# Reading the interface of a minibinder for a DUF6894 protein

The surface this binder covers is the exposed edge of a target β-strand, lined with small and hydrophobic side chains and flanked by a few charged ones. The target is a DUF6894 domain-containing protein from Sphingopyxis.

Target sequence: MPRYFFHSSSGQRELDDEGVELRDTDAARVEAARYAGHLLGDNPELINDVDTLRVEVTDEDGCLCCAVLVATVDARRKIERPSPQV

Starting minibinder, 70 residues: SNIRTFRLRLRLRGEDGEEAPIDVDIYVEDDEEDPGRLILVPTFSAPNGPITQSQLDEAERIAIAVVLAN

The binder's third strand pairs with that edge through backbone hydrogen bonds, while a loop and a helix lie alongside. Each variant is compared with the reference, the best design up to that point. All structures and outcomes here are computed predictions, and none was measured in a laboratory.

## 1. T52->S

What does the loop substitution T52->S do to the starting binder?

Result: Predicted stability is about the same. Neither threonine nor serine keeps a lasting contact with the target, so the missing methyl group probably has little role there. The starting design remains the reference.

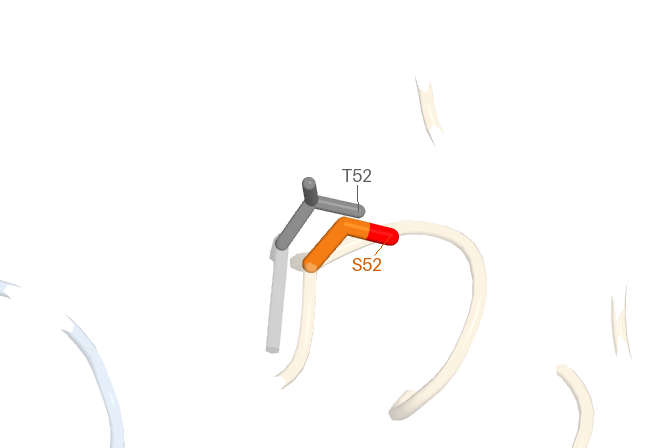
T52->S, with the old side chain gray and the new one orange; target residues, blue in these close-ups, are too distant to appear here. These views use one predicted model apiece and draw its polar contacts as dashes; only those that persist from model to model count as bonds in the text.

## 2. T43->I and I51->M

How does the binder fare with T43->I in its third strand and I51->M in the following loop?

Result: The pair is predicted to stabilize the complex greatly. Like threonine, I43 rests against target R29 and V68, but it offers hydrocarbon in place of a hydroxyl. M51 keeps the backbone hydrogen bond and packing with target L64 and also reaches target C66. Both plausibly improve hydrophobic fit, though their shares cannot be separated. This variant becomes the reference.

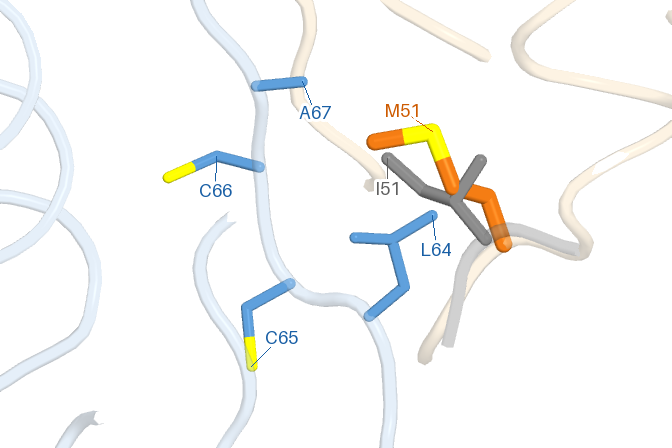
I51->M beside target L64, C65, C66 and A67.

## 3. G36->N

What follows from G36->N, in the loop leading into the binder's third strand?

Result: The complex is predicted to be about as stable as before. The backbone hydrogen bond to target A75 persists, while that to target R76 gives way to packing. Binder R37 also loses its hydrogen bond to target N48. These changes appear to be minor or to offset one another, and glycine stays.

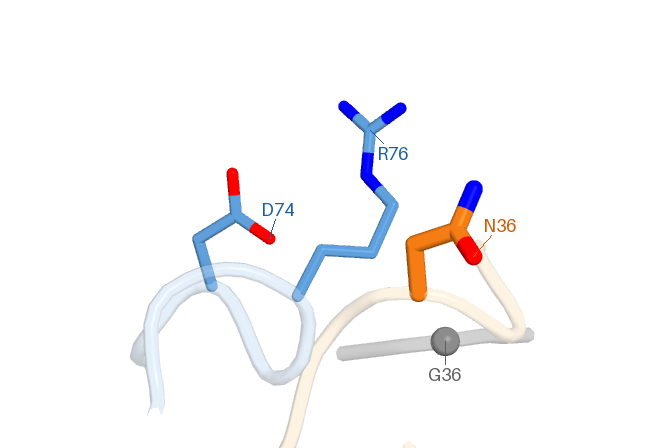
G36->N with target D74 and R76.

## 4. V41->Y

What happens when V41->Y puts an aromatic ring on the binder's third strand?

Result: This substitution is predicted to destabilize the complex. Tyrosine contacts target V70 just as valine does, gaining no partner, and binder G36 loses its backbone hydrogen bond to target R76. A compact, β-branched side chain may suit this stretch of paired strand better. V41 is retained.

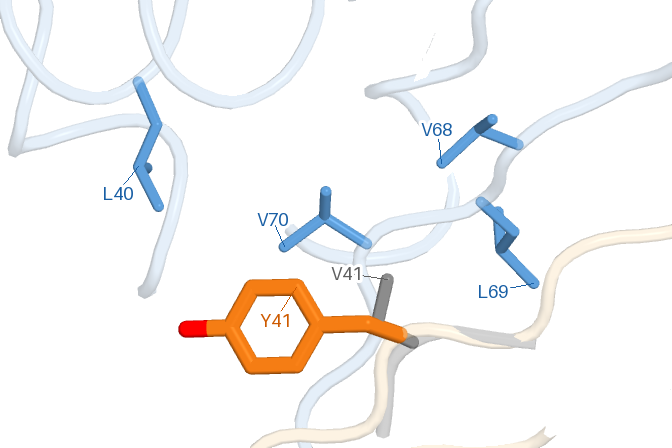
V41->Y near target L40, V68, L69 and V70.

## 5. A46->S

How does A46->S, at the end of the binder's third strand, affect the complex?

Result: The prediction is essentially unchanged. Either residue only grazes target C65, and the added hydroxyl finds no partner on the target. The hydrogen bond from binder R37 to target N48 disappears without evident cost. The reference keeps alanine.

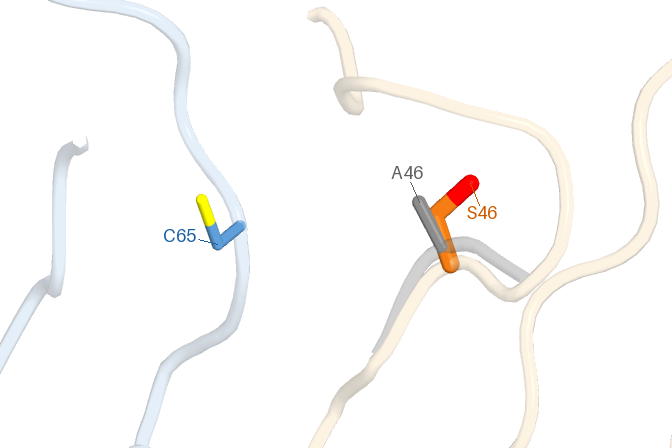
A46->S next to target C65.

## 6. I43->Y and L68->Y

What comes of combining I43->Y in the binder's third strand with L68->Y in its helix?

Result: Together they are predicted to destabilize the complex severely. In the reference, I43 lies against target R29 and V68, and L68 brushes target V73. The variant cannot be placed reliably on the target, so its contacts are unknown. Crowding by the larger rings is plausible, but either substitution could be responsible. Neither is kept.

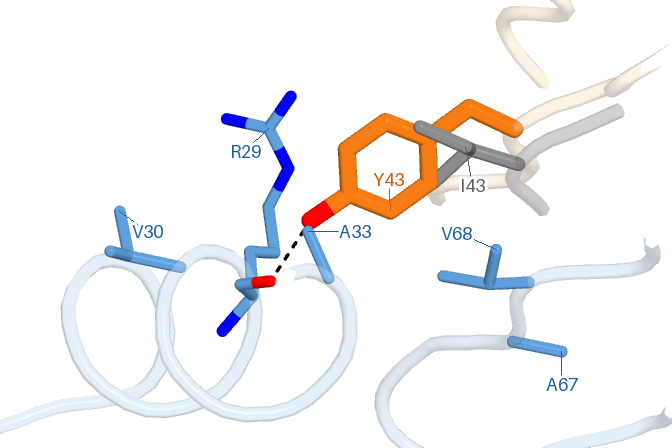
I43->Y among target R29, V30, A33, A67 and V68.

## 7. I43->V

And if that same binder strand position is shortened by I43->V?

Result: Valine is predicted to destabilize the complex. It still meets target V68 but no longer reaches target R29. Hydrogen bonds from binder G36 to target R76 and from binder R37 to target N48 also go. Since both side chains are hydrophobic and β-branched, isoleucine's extra carbon probably fills useful space. I43 stays.

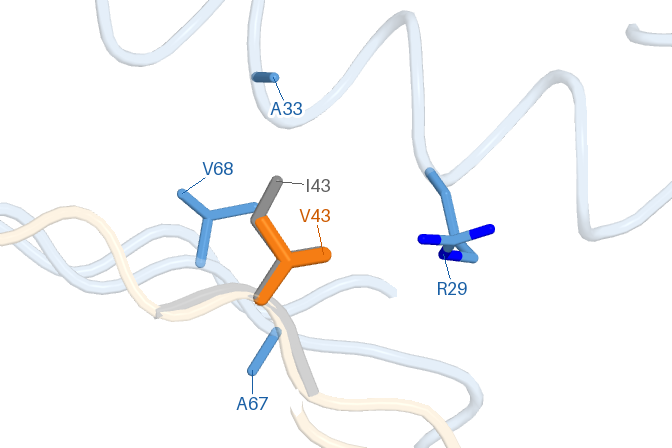
I43->V with target R29, A33, A67 and V68.

## 8. P21->I

What is the effect of P21->I in the binder's second strand?

Result: It is predicted to stabilize the complex. The contacts do not explain why: neither residue steadily touches the target, and the hydrogen bonds from binder G36 and R37 to target R76 and N48, respectively, are lost. Proline lacks a backbone NH and often disrupts sheets, so isoleucine may help the binder's own fold. I21 joins the reference.

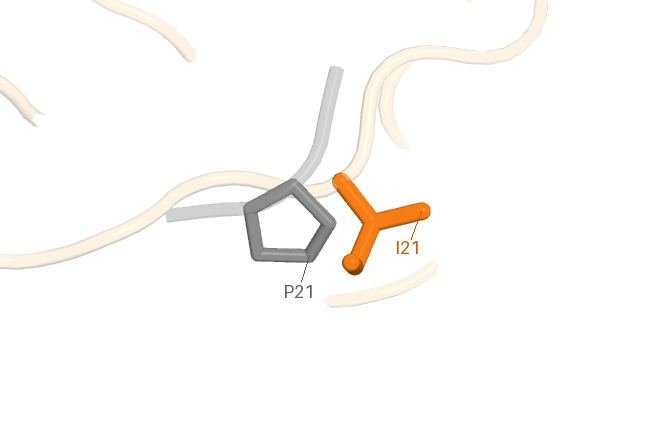
P21->I, with no target residue near enough to be drawn.

## 9. E60->Q

How does the complex respond to E60->Q in the binder's helix?

Result: The change is predicted to destabilize it. E60 forms a salt bridge with target R54 and touches target L69, although it also sits near the like-charged target E56. Glutamine removes that repulsion and keeps the L69 contact, but offers R54 only a neutral hydrogen bond. Binder D57 picks up a salt bridge to R54, apparently without making up the difference. Glutamate is retained.

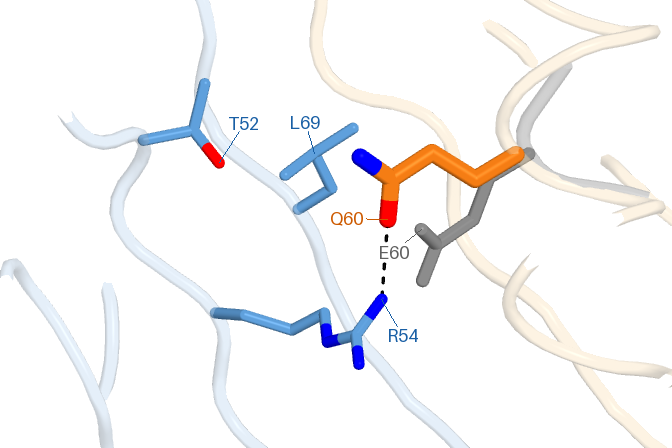
E60->Q beside target T52, R54 and L69.

## 10. R37->N

What does R37->N do at the start of the binder's third strand?

Result: Asparagine here is predicted to destabilize the complex. In the current reference, R37 hydrogen-bonds to target T72. The shorter N37 loses that bond and only skims target V73, D74 and R76. Arginine's reach, and perhaps its charge, seems useful, so the reference is unchanged.

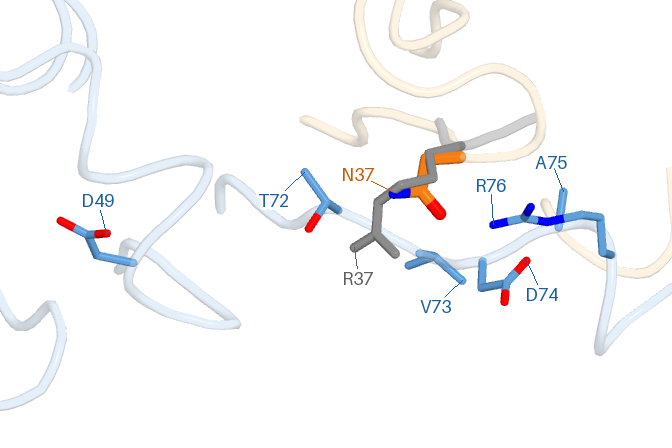
R37->N with target D49 and the stretch from T72 to R76.

## 11. M51->R

What happens when M51->R exchanges one long side chain for another in the binder's loop?

Result: A large destabilization is predicted. M51 nestles against target L64 and C66 while its backbone bonds to L64, whereas the arginine variant has no dependable binding arrangement. A likely reason is the cost of bringing a charged group into this nonpolar patch. Methionine stays.

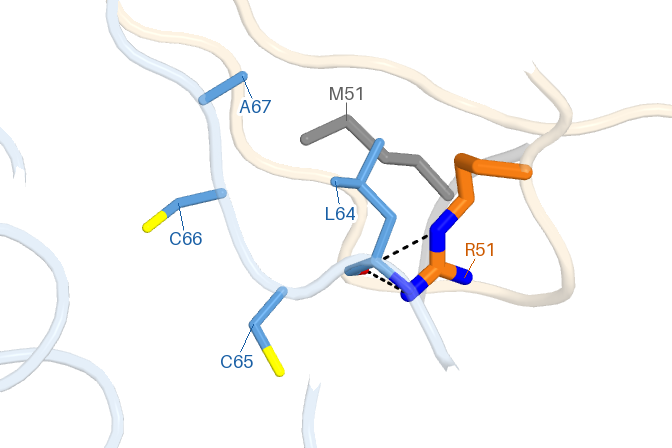
M51->R alongside target L64, C65, C66 and A67.

## 12. R61->Q

How does the binder fare with R61->Q in its helix?

Result: The substitution is predicted to be roughly neutral. Neither side chain holds a persistent target contact, which probably explains the tolerance. Elsewhere, binder R37 shifts from hydrogen bonding with target T72 to resting against it. The substitution is not carried forward.

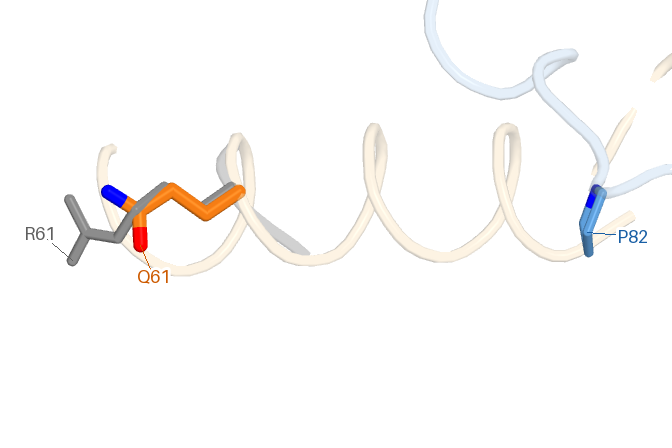
R61->Q with target P82.

## 13. L40->F and E60->L

What follows when L40->F in the binder's third strand accompanies E60->L in its helix?

Result: This combination is predicted to destabilize the complex. F40 preserves the backbone hydrogen bond to target A71 and the contact with target V73. L60 still touches target L69 but cannot form the salt bridge to target R54. Binder G36 regains its backbone bond to target R76, and binder R37 and F44 gain packing with target T72 and L69, respectively.

The lost salt bridge is a reasonable suspect given E60->Q, though phenylalanine may contribute. Both substitutions are dropped.

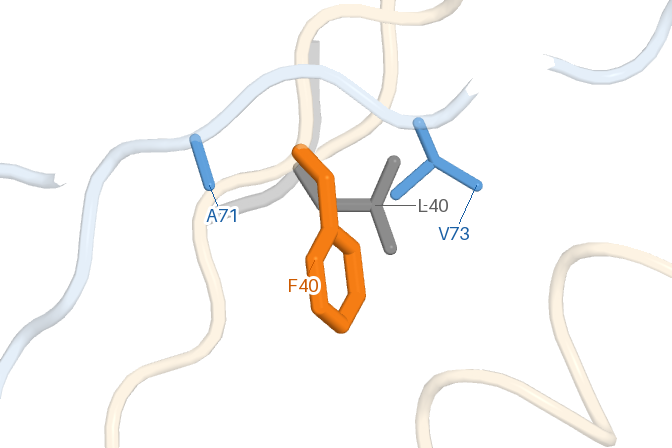
L40->F near target A71 and V73.

## 14. L38->H and L40->K

What do L38->H and L40->K do together on one face of the binder's third strand?

Result: They are predicted to destabilize the complex sharply. In the reference, the side chains of L38 and L40 cover target A75 and V73, while their backbones bond to target V73 and A71, respectively. No trustworthy placement emerges for the variant. Polar and charged groups probably suit this hydrophobic surface poorly, although their effects are not separated. Both leucines remain.

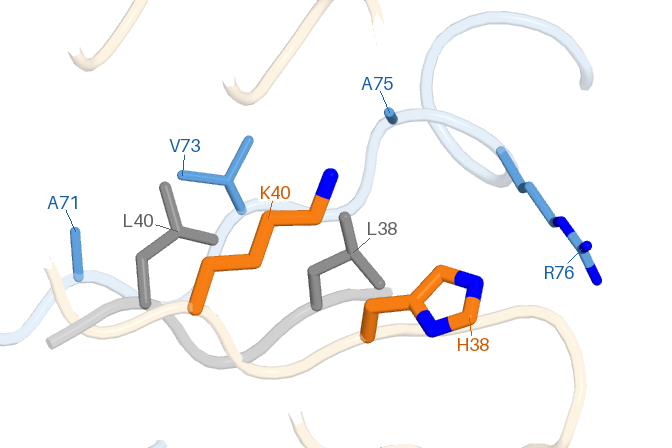
L38->H and L40->K with target A71, V73, A75 and R76.

## 15. P42->M

What is the effect of P42->M, midway along the binder's third strand?

Result: Methionine is predicted to stabilize the complex. Like proline, it makes a backbone hydrogen bond and side-chain contact with target L69. The differences lie elsewhere: binder F44 now also touches L69, binder D57 forms a salt bridge with target R54, and binder R37 trades its hydrogen bond to target T72 for packing. Removing proline may let the strand pair more regularly and its neighbours settle closer. This variant becomes the reference.

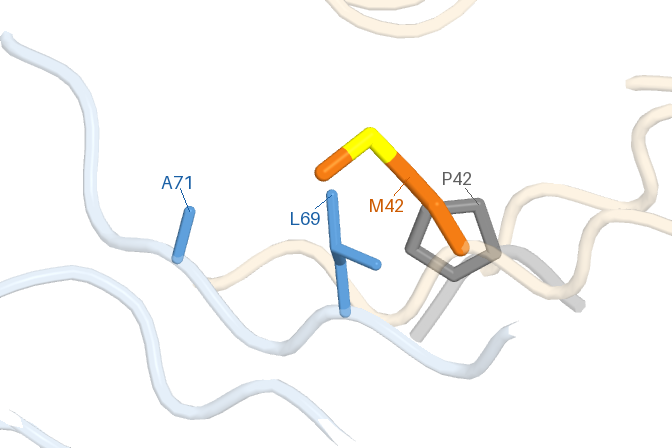
P42->M beside target L69 and A71.

## 16. I39->H and T52->S

How do I39->H in the binder's third strand and T52->S in its loop affect the complex?

Result: Predicted stability hardly moves. H39 keeps isoleucine's contact with target I47, adds packing against target T72, and hydrogen-bonds to T72 and the I47 backbone. Binder position 52 only brushes target L64 with either residue. The new bonds may merely repay the cost of taking histidine out of water. Neither substitution is adopted.

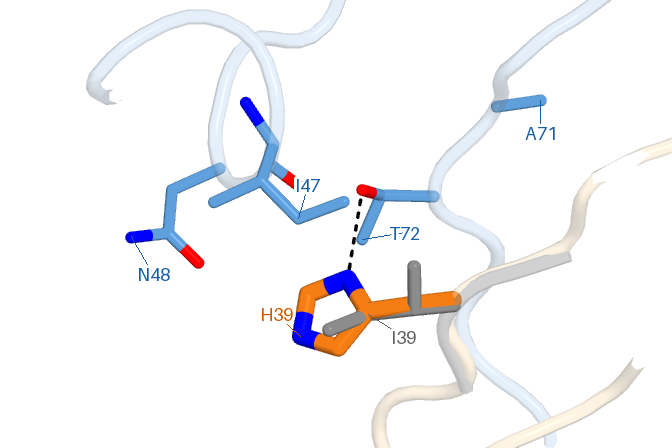
I39->H among target I47, N48, A71 and T72.

## 17. L40->R

What happens with L40->R alone in the binder's third strand?

Result: Arginine is predicted to destabilize the complex greatly. It keeps the backbone hydrogen bond to target A71 and lies against both A71 and target V73, while binder D57 loses its salt bridge to target R54. The local contacts survive, so the likely problem is their chemistry: a charged side chain now lies on nonpolar ones. Leucine stays.

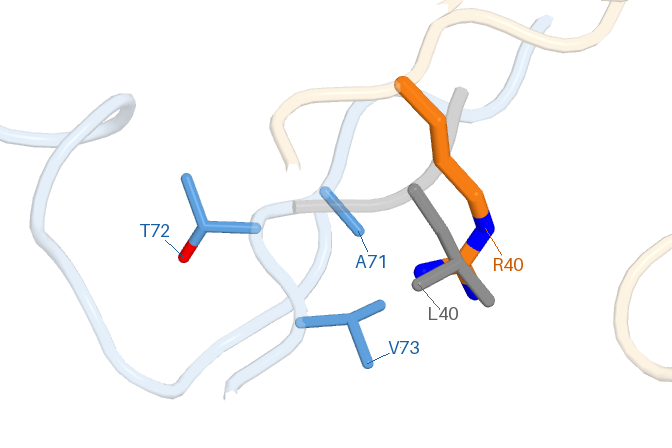
L40->R with target A71, T72 and V73.

## The final design

The best design overall is variant 15, which carries P21->I, P42->M, T43->I and I51->M. Its interface is modelled with confidence, and its complex is predicted to be far more stable than the starting one.

Final sequence: SNIRTFRLRLRLRGEDGEEAIIDVDIYVEDDEEDPGRLILVMIFSAPNGPMTQSQLDEAERIAIAVVLAN

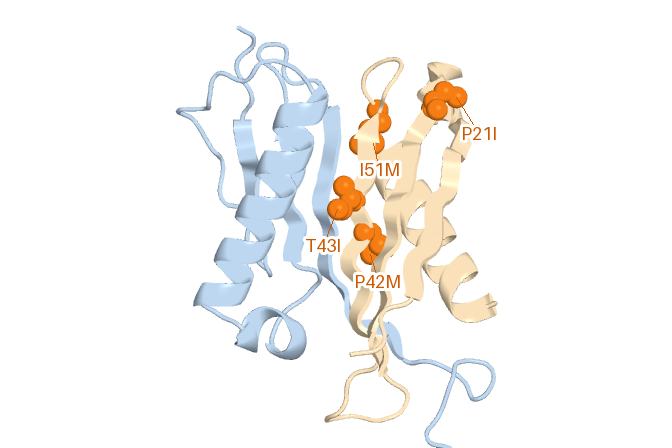
The whole final complex, with the target pale blue, the binder pale orange and the side chains that differ from the start as orange spheres.

## What this target wants from a binder

The predictions favor a binder strand that pairs with the target backbone from C65 to A75 and covers the adjoining side chains with hydrophobic ones. Binder L38 and L40 suit the patch at target A75 and V73, compact V41 suits target V70, and methionine does better than proline at binder position 42. Binder I43 spans target R29 and V68, and F44 covers target A67 and L69. Binder M51, introduced together with I43, lies against target L64 and C66.

Around this core, the predictions favor glutamate at binder position 60, facing target R54, and arginine at binder position 37, near target T72. Away from the interface, they prefer isoleucine to proline at binder position 21.

They argue against positive charge at binder positions 40 and 51, tyrosine at 41, paired tyrosines at 43 and 68, and shortening I43 to valine. The substitutions tried at binder positions 36, 39, 46, 52 and 61 make little difference, even where they add hydrogen bonds. Matching each side chain's size and polarity to the target surface appears to matter more than adding contacts.